# Mutating a minibinder against PqqD

The target was coenzyme PQQ synthesis protein D (PqqD) from Actinomycetes: MERIEVDLHDRGNAAVLRLPPRRFPGVLIQGDSLSVLREDVELVRAALRAGDLVTAREWADHLGAELDALLGHYVAVLDRDGITLPFVRPPPPPGPTAGPAPDWAGDGG

The starting binder, 65 residues long, was: SSLVRRAYMKNPTPEDQREELREIIQQFEWRLANAGDDDEAEIARIKARFELLLKPLLRRVAAAQ

A model of the two together, with the target as the first chain:
């Protein structure tokens, strides 16, 4: 067993930390979460082999949501800590609200 | 036995269906136990996946009635 110091940016279930000598932080994926990601891919593949496109779409959407949650969390932590993303910033998902409220209530300009 | 293989098993018996249900419930319980109590979004995704696994099983059981 090796013990090392790391830069801990977030401690949650998907911890965000930088292992020396890495330049950018990584995200820690729990082993059960990793196993589920693999199973979700296999469920998409099995549905496609069976010609069941509705089921394949449902599993692909769920897998996408799991990955979007991980990536969104990583981006938010790096933004909070002022670290440049090591990839092209993904577009935000469509939201239920068109945009932020007008800013004149809080802005003297 | 993989949940993937069970989900697409040909001619499942009632015992096969009970084993599939048992595995689905076991995975759900393990994932809830490892999730943070304060991560409502993760808990919601764990529940959503549980429902996705159950849907075809319950449909097959209902069709056999």
């Amino acid at each position: 067993m090796e013990r090392i110091e790391v830069d801990l940016h977030d401690r949650g279930n998907a911890a965000v930390l930088r292992l020396p000598p890495r330049r950018f932080p990584g995200v820690l994926i729990q082993g059960d979460s990793l196993s589920v990601l693999r199973e979700d891919v296999e469920l998409v593949r099995a549905a496609l082999r069976a010609g069941d496109l509705v089921t394949a779409r449902e599993w692909a959407d769920h897998l996408g949501a799991e990955l979007d949650a991980l990536l969104g969390h990583y981006v938010a932590v790096l933004d909070r800590d002022g670290i440049t993303l090591p990839f092209v910033r993904p577009p935000p998902p469509p939201g239920p609200t068109a945009g932020p409220a007008p800013d004149w209530a809080g802005d003297g300009g | 036995s993989s949940l993937v293989r069970r989900a697409y098993m040909k001619n499942p018996t009632p015992e096969d269906q009970r084993e599939e249900l048992r595995e689905i419930i076991q995975q759900f319980e393990w994932r809830l136990a490892n999730a943070g109590d304060d991560d409502e979004a993760e808990i919601a995704r764990i529940k959503a996946r549980f429902e996705l696994l159950l849907k075809p099983l319950l449909r097959r059981v209902a069709a056999a009635q």

The site lay mostly on the target's helices. One stretch, from Asp32 to Ala50, mixed acidic residues with aliphatic ones. Another, from Val54 to Ala69, included Glu58, Trp59, His62 and Glu66, and loops added Asn13 and Gln30. All structures and binding changes reported here are computational predictions, not experimental observations.

## The binder's loop and third helix

Trial 1 paired D37G, in the loop before the binder's third helix, with A62E, late in that helix. The starting design could not be placed reliably on the target, so neither original residue had assignable contacts. Carrying both mutations, the binder was predicted to attach about as firmly as before. Neither new residue touched the target consistently, which may explain the lack of effect. The starting design remained the baseline, the best design so far and the one on which each trial was built.

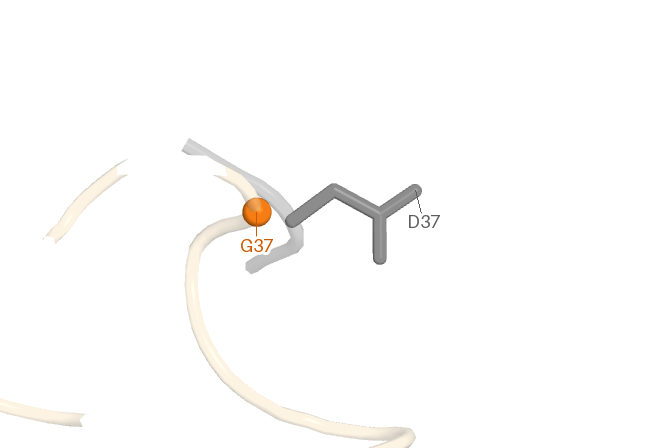
D37G, with no target residue near enough to draw; close-ups show the old side chain in gray, the new one in orange and target residues in blue. Dashes in these pictures mark polar contacts in a single prediction; the text goes by what most predictions agree on, which may be fewer bonds.

Trial 2 combined D39T in the same loop with L52H in the third helix, again with no known contacts to start from. By the model's reckoning, this variant was about as good a binder as the baseline. Its placement was also uncertain, leaving no contacts to interpret, and neither mutation was kept.

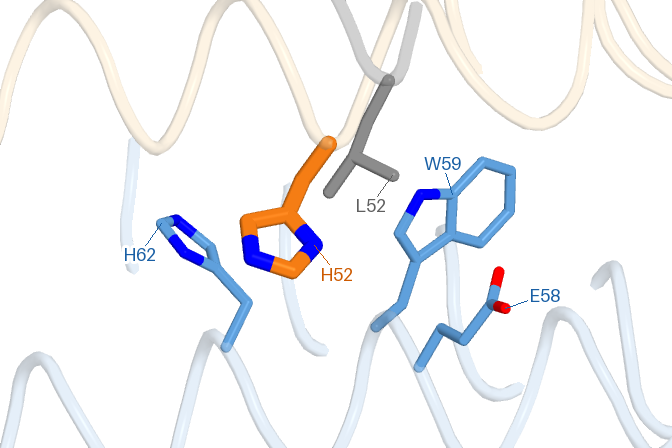
L52H beside target residues Glu58, Trp59 and His62.

Trial 3 made E42Y early in the third helix, replacing a glutamate with no established partners. With this mutation introduced, binding was predicted to improve. The binder now had a defined pose, in which its Tyr42 rested against target Asn13 and hydrogen-bonded to target Ser33. Tyrosine offers both a broad ring and a hydroxyl, and removing a negative charge near target Asp32 may also have helped. E42Y entered the baseline.

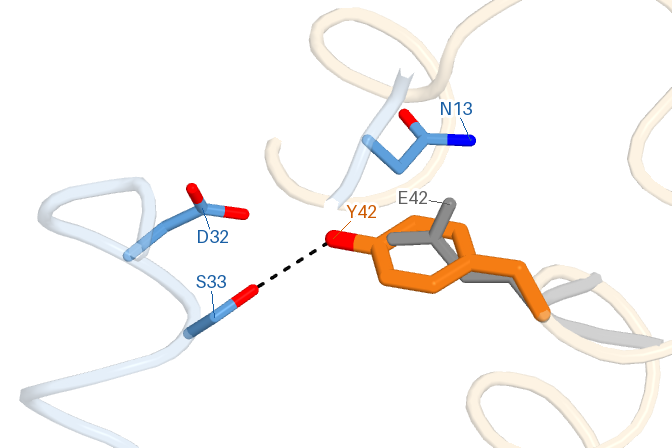
E42Y with target residues Asn13, Asp32 and Ser33.

## Around the target's Glu39 and Glu66

Trial 4 tested Q27Y in the second helix, where binder Gln27 had hydrogen-bonded to target Glu39. Relative to the baseline, Q27Y greatly weakened the predicted association. The binder no longer settled into a reliable pose. A slender amide can donate a hydrogen bond to a carboxylate, and the bulkier tyrosine probably could not do so from the same position. Gln27 stayed.

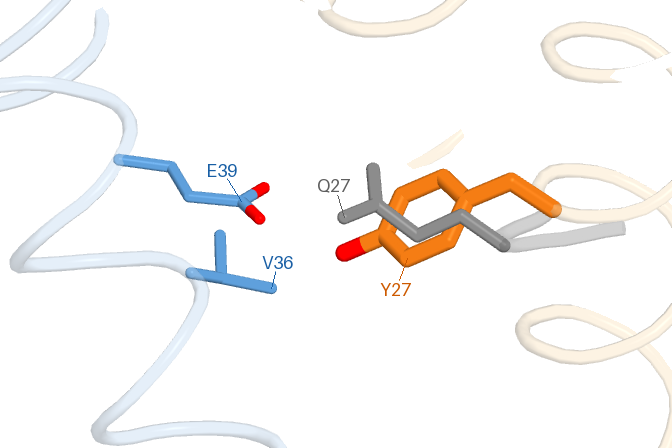
Q27Y with target residues Val36 and Glu39.

Trial 5 made L3I in the first helix, where binder Leu3 had lain against target Glu39. Versus the baseline, L3I bound better in the model. Ile3 only grazed that glutamate, so the contacts did not explain the gain. L3I was carried forward alongside E42Y.

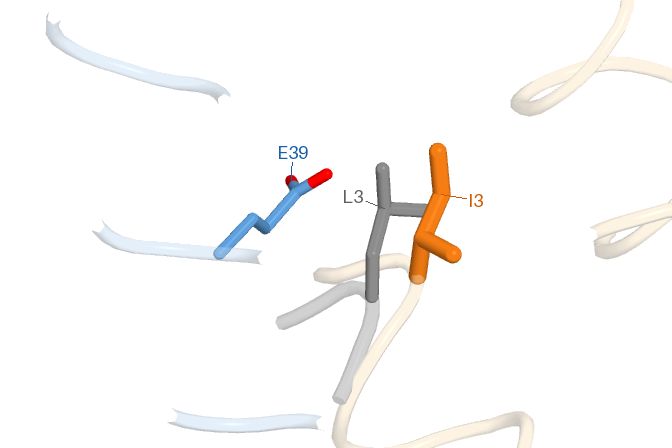
L3I beside target Glu39.

Trial 6 introduced R49G in the middle of the third helix. Binder Arg49 had packed against target Val36, Trp59 and His62 and formed salt bridges with target Glu39 and Asp40. Carrying R49G, the binder was predicted to attach far less firmly. Gly49 made only a backbone hydrogen bond to target His62. Arginine appeared to suit this spot because its long stem could cover nonpolar surface while its charged tip reached the acids. Glycine could do neither and also tends to destabilize helices. The mutation was dropped.

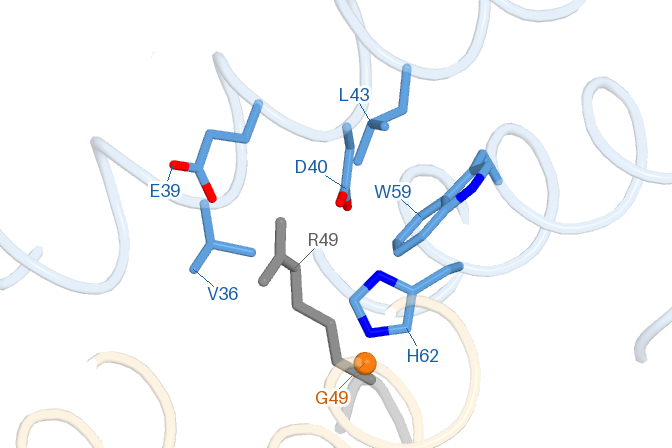
R49G among target residues Val36, Glu39, Asp40, Leu43, Trp59 and His62.

Trial 7 placed R45H one helical turn earlier. Binder Arg45 had leaned on target Glu66 and Ala69, making a salt bridge with the glutamate. By the model's reckoning, the variant was a much weaker binder than the baseline. His45 touched target Ala65 and Ala69 but no longer engaged Glu66. Shorter and mostly uncharged at neutral pH, histidine was probably a poor partner for that acid, and Arg45 was retained.

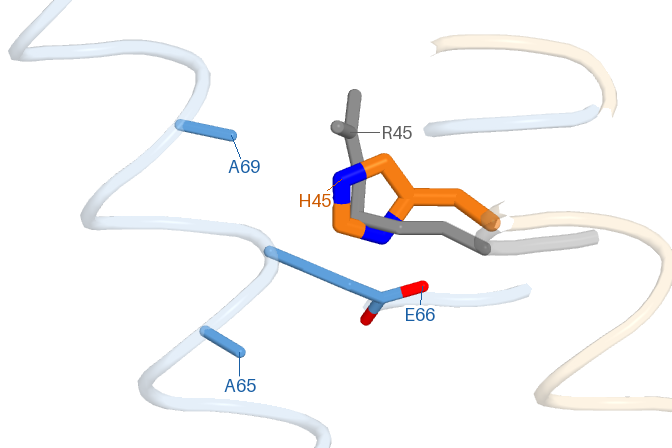
R45H with target residues Ala65, Glu66 and Ala69.

## The patches at target Asn13 and Trp59

Trial 8 tested Y42Q, replacing the binder tyrosine that met target Asn13 and Ser33. With glutamine introduced, binding was expected to weaken. Gln42 hydrogen-bonded to Asn13, but the ring packing and the bond to Ser33 were gone. Binder Gly36 and Asp39 also lost their hydrogen bonds to target Asn13, and binder Arg45 lost contact with target Ala69. The ring may therefore have helped seat the neighboring loop. Tyr42 stayed.

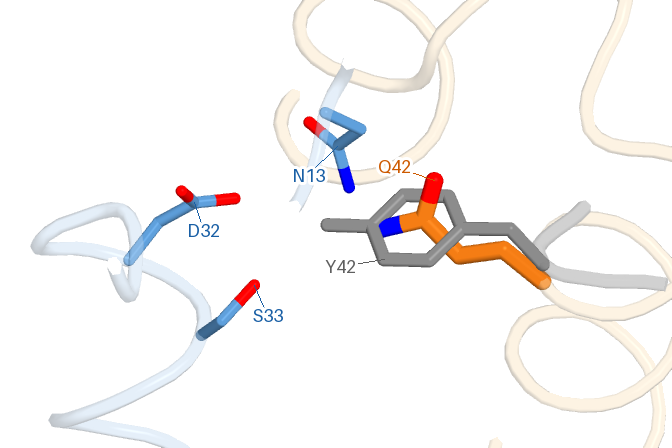
Y42Q with target residues Asn13, Asp32 and Ser33.

Trial 9 combined N34Y in the second helix with R49W in the third. Binder Asn34 had touched and hydrogen-bonded to target Asp32, while Arg49 had reached past target Trp59 to Glu39 and Asp40. Relative to the baseline, the pair sharply weakened the computed association. No dependable pose emerged. Loss of the arginine's salt bridges was a plausible cause, but the two mutations' effects could not be separated. Both were discarded.

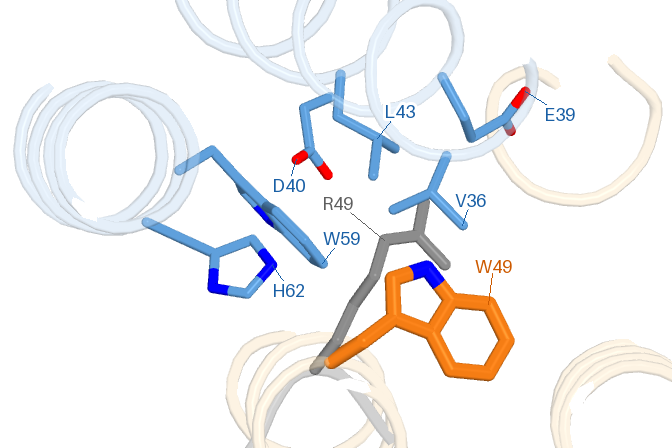
R49W among target residues Val36, Glu39, Asp40, Leu43, Trp59 and His62.

Trial 10 made R49M alone, exchanging the same arginine, with its packing and salt bridges, for a flexible, neutral side chain. Versus the baseline, R49M was predicted to bind far worse, and the binder's position became uncertain. Methionine can mimic arginine's stem but not its tip. Together with the glycine and tryptophan variants, this suggested that the position needed positive charge as well as reach. The baseline was unchanged.

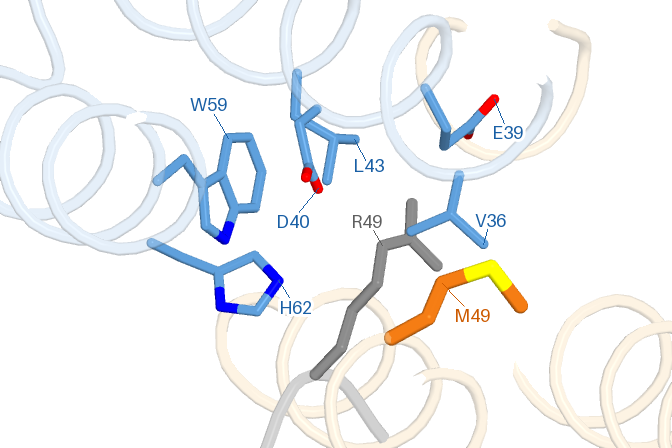
R49M among target residues Val36, Glu39, Asp40, Leu43, Trp59 and His62.

Trial 11 introduced L52Y in the third helix, where binder Leu52 had nestled against target Glu58, Trp59 and His62. Carrying L52Y, the binder was expected to attach much less firmly. Tyr52 still met Trp59 and His62 but not Glu58, which also lost its salt bridge to binder Lys55. New packing between binder Arg31 and target Asp32 did not make up the difference. The larger ring may have shifted this part of the helix away from Glu58, and leucine was kept.

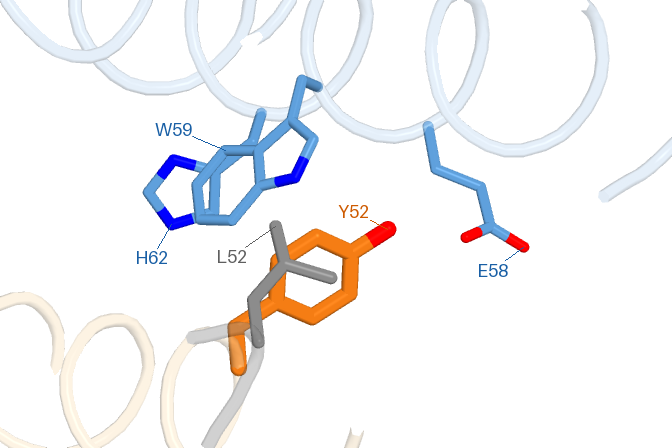
L52Y beside target residues Glu58, Trp59 and His62.

Trial 12 made Y42S, at the binder position whose ring had covered target Asn13 and whose side chain lay by target Ser33. By the model's reckoning, this variant was a weaker binder than the baseline. Ser42 made no lasting contact. Binder Arg31 lost its salt bridge to target Asp32 and its hydrogen bond to Ser33, and binder Tyr8 left target Ala47, although binder Arg45 gained contact with target Ala65. A hydroxyl apparently was not enough without tyrosine's length and surface, and Y42S was set aside.

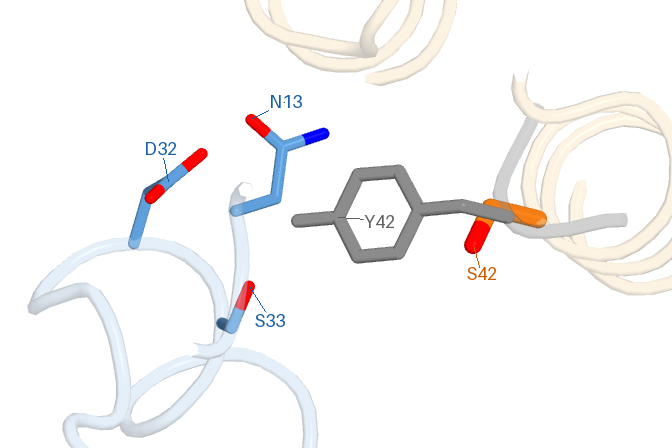
Y42S with target residues Asn13, Asp32 and Ser33.

Trial 13 tested Y42D, again replacing the partner of target Asn13 and Ser33. With aspartate introduced, binding was predicted to weaken greatly. Asp42 only brushed Asn13. Binder Arg31 again lost its links to target Asp32 and Ser33, and binder Asn34 stopped packing against Asp32, while binder Trp30 began to. Repulsion from target Asp32 could explain why aspartate fared worse than neutral glutamine or serine, and would also fit the gain from replacing the original glutamate. Tyr42 remained.

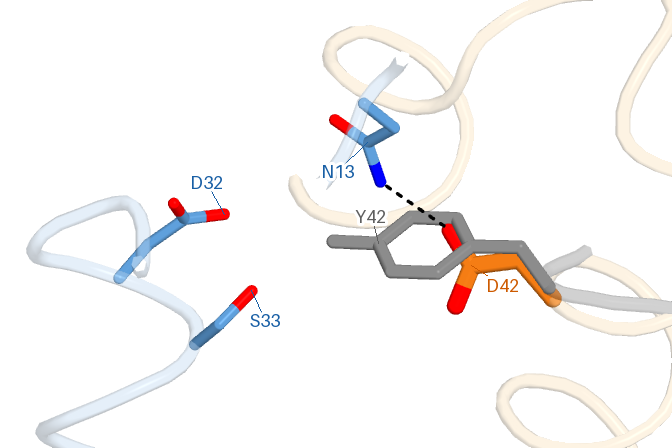
Y42D with target residues Asn13, Asp32 and Ser33.

## Along the target helix from Thr55 to His62

Trial 14 placed A48D in the third helix, where binder Ala48 had no consistent contact with the target. Relative to the baseline, A48D weakened the modelled association. Asp48 had no consistent contact either, so the contacts offered no explanation. Aspartate's low helix propensity, or its charge near an acidic target surface, might have been responsible. The mutation was not kept.

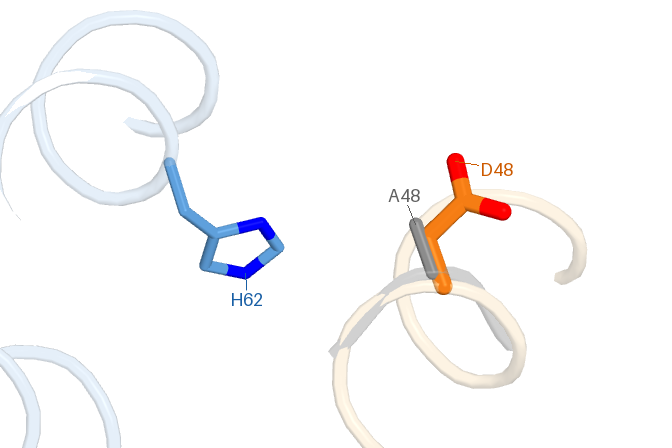
A48D near target His62.

Trial 15 made P56I farther along that helix, where binder Pro56 had not steadily engaged the target. Versus the baseline, P56I bound far better in the prediction. Ile56 packed against target Thr55 and Trp59. Binder Arg59 also gained a hydrogen bond to target Thr55, and binder Tyr8 gained packing and a hydrogen bond with target Asp52. Isoleucine probably helped both by covering nonpolar surface and by restoring the backbone hydrogen bonding that proline interrupts in a helix. P56I joined the baseline.

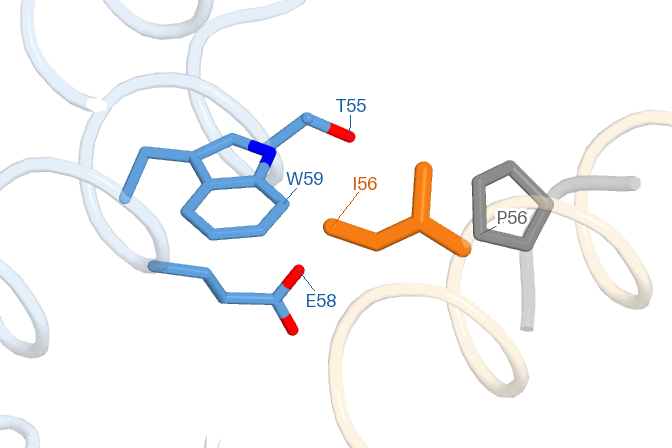
P56I with target residues Thr55, Glu58 and Trp59.

## Across the binder's three helices

Trial 16 tested E23D in the second helix, where binder Glu23 had no regular partner on the target. Carrying E23D, the binder was predicted to attach with about equal firmness. Asp23 likewise stayed clear of the target. Shortening a side chain outside the interface while preserving its charge presumably changed little, and the baseline kept Glu23.

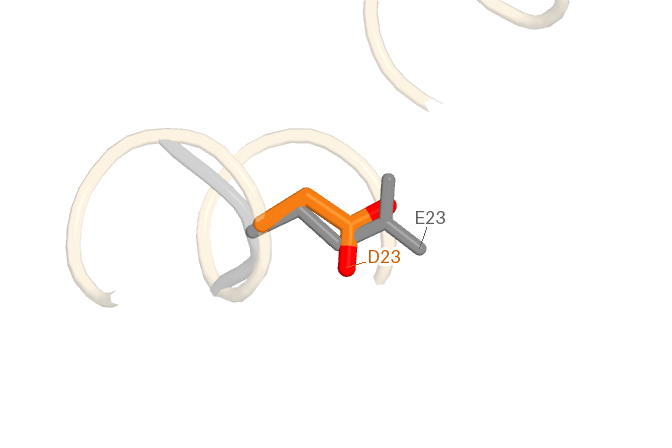
E23D, with no target residue close enough to be shown.

Trial 17 paired Y8F in the first helix with W30Q in the second. Binder Tyr8 had lain against target Ala46, Ala47, Ala50 and Asp52, hydrogen-bonding to the last, while binder Trp30 had no persistent contact. By the model's reckoning, the variant was a stronger binder than the baseline. Phe8 kept the alanine contacts and gave up Asp52, and the binder's new Gln30 found no steady partner. A plain aromatic ring may suit the alanine patch, but the contacts did not clearly explain the gain, and neither mutation could be credited alone. Both were carried forward.

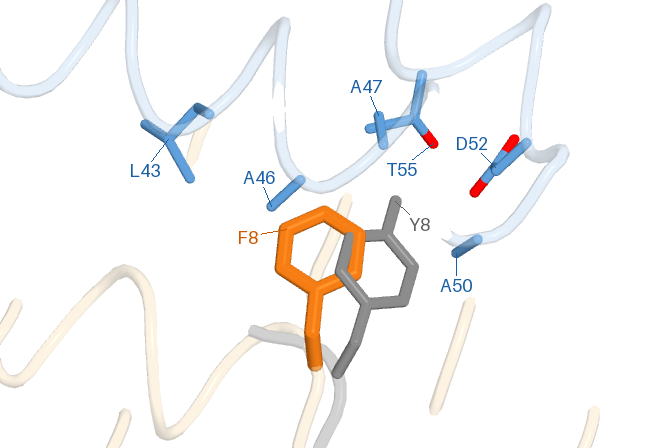
Y8F among target residues Leu43, Ala46, Ala47, Ala50, Asp52 and Thr55.

Trial 18 combined I3K in the first helix with L52N in the third. Binder Ile3 had lightly touched target Glu39, and binder Leu52 had packed against target Glu58, Trp59 and His62. With both mutations introduced, binding was predicted to weaken severely, and no reliable pose remained. A small polar asparagine may have been unable to replace leucine against the aromatic rings, although the lysine could also have contributed. Neither was kept.

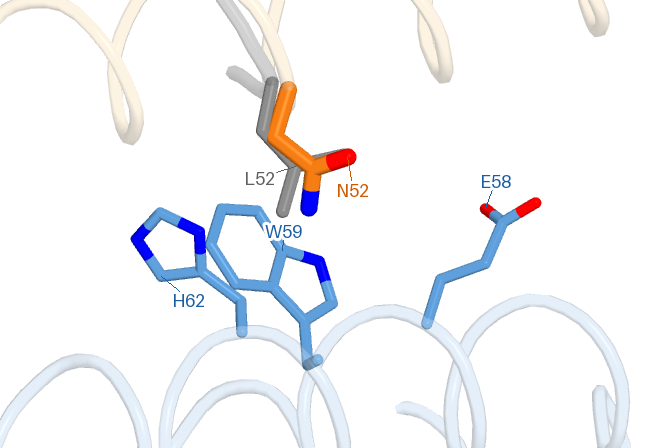
L52N beside target residues Glu58, Trp59 and His62.

## The whole interface

The best design carried L3I, Y8F, W30Q, E42Y and P56I. It had a confidently modelled interface and was predicted to bind far better than the starting design.

Its sequence was: SSIVRRAFMKNPTPEDQREELREIIQQFEQRLANAGDDDEAYIARIKARFELLLKILLRRVAAAQ

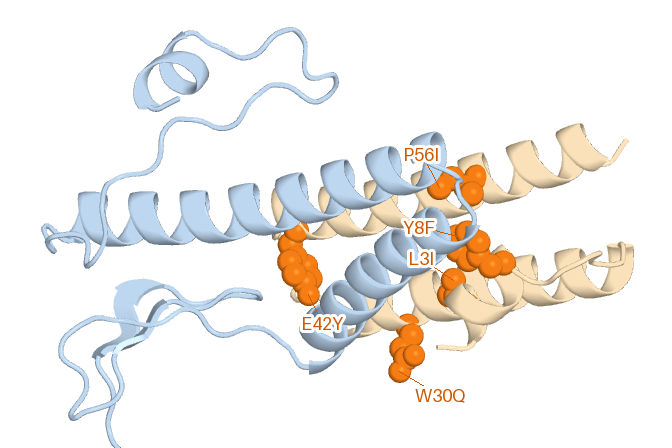
The final complex, with the target in pale blue, the binder in pale orange and the side chains that differ from the start as orange spheres.

The predictions favored a binder whose third helix met the target's acids with long, positive side chains. Binder Arg49 paired with target Glu39 and Asp40 while covering Val36, Trp59 and His62, and binder Arg45 paired with target Glu66. Around target Trp59, they favored branched aliphatic side chains, with leucine at binder position 52 and isoleucine at 56. At binder position 42, tyrosine was the best residue tried, supplying packing to target Asn13 and a hydrogen bond to Ser33.

On the other helices, binder Phe8 covered the target's alanine patch, and glutamine was favored over tyrosine at binder position 27, facing target Glu39. Several supporting contacts were never tested individually: binder Lys55 and Arg59 with target Glu58, binder Leu53 with target Trp59, binder Arg31 and Asn34 with target Asp32, and binder Val4 with target Glu42 and Leu43.

In the binder, the predictions argued against removing the arginine at 45 or 49, placing an acid at 42 or 48, shrinking position 42, putting tyrosine at 27 or 52, and leaving proline at 56. Overall, they favored an uninterrupted third helix with tyrosine by the target's Asn13, arginines reaching its acids and aliphatic side chains against its Trp59.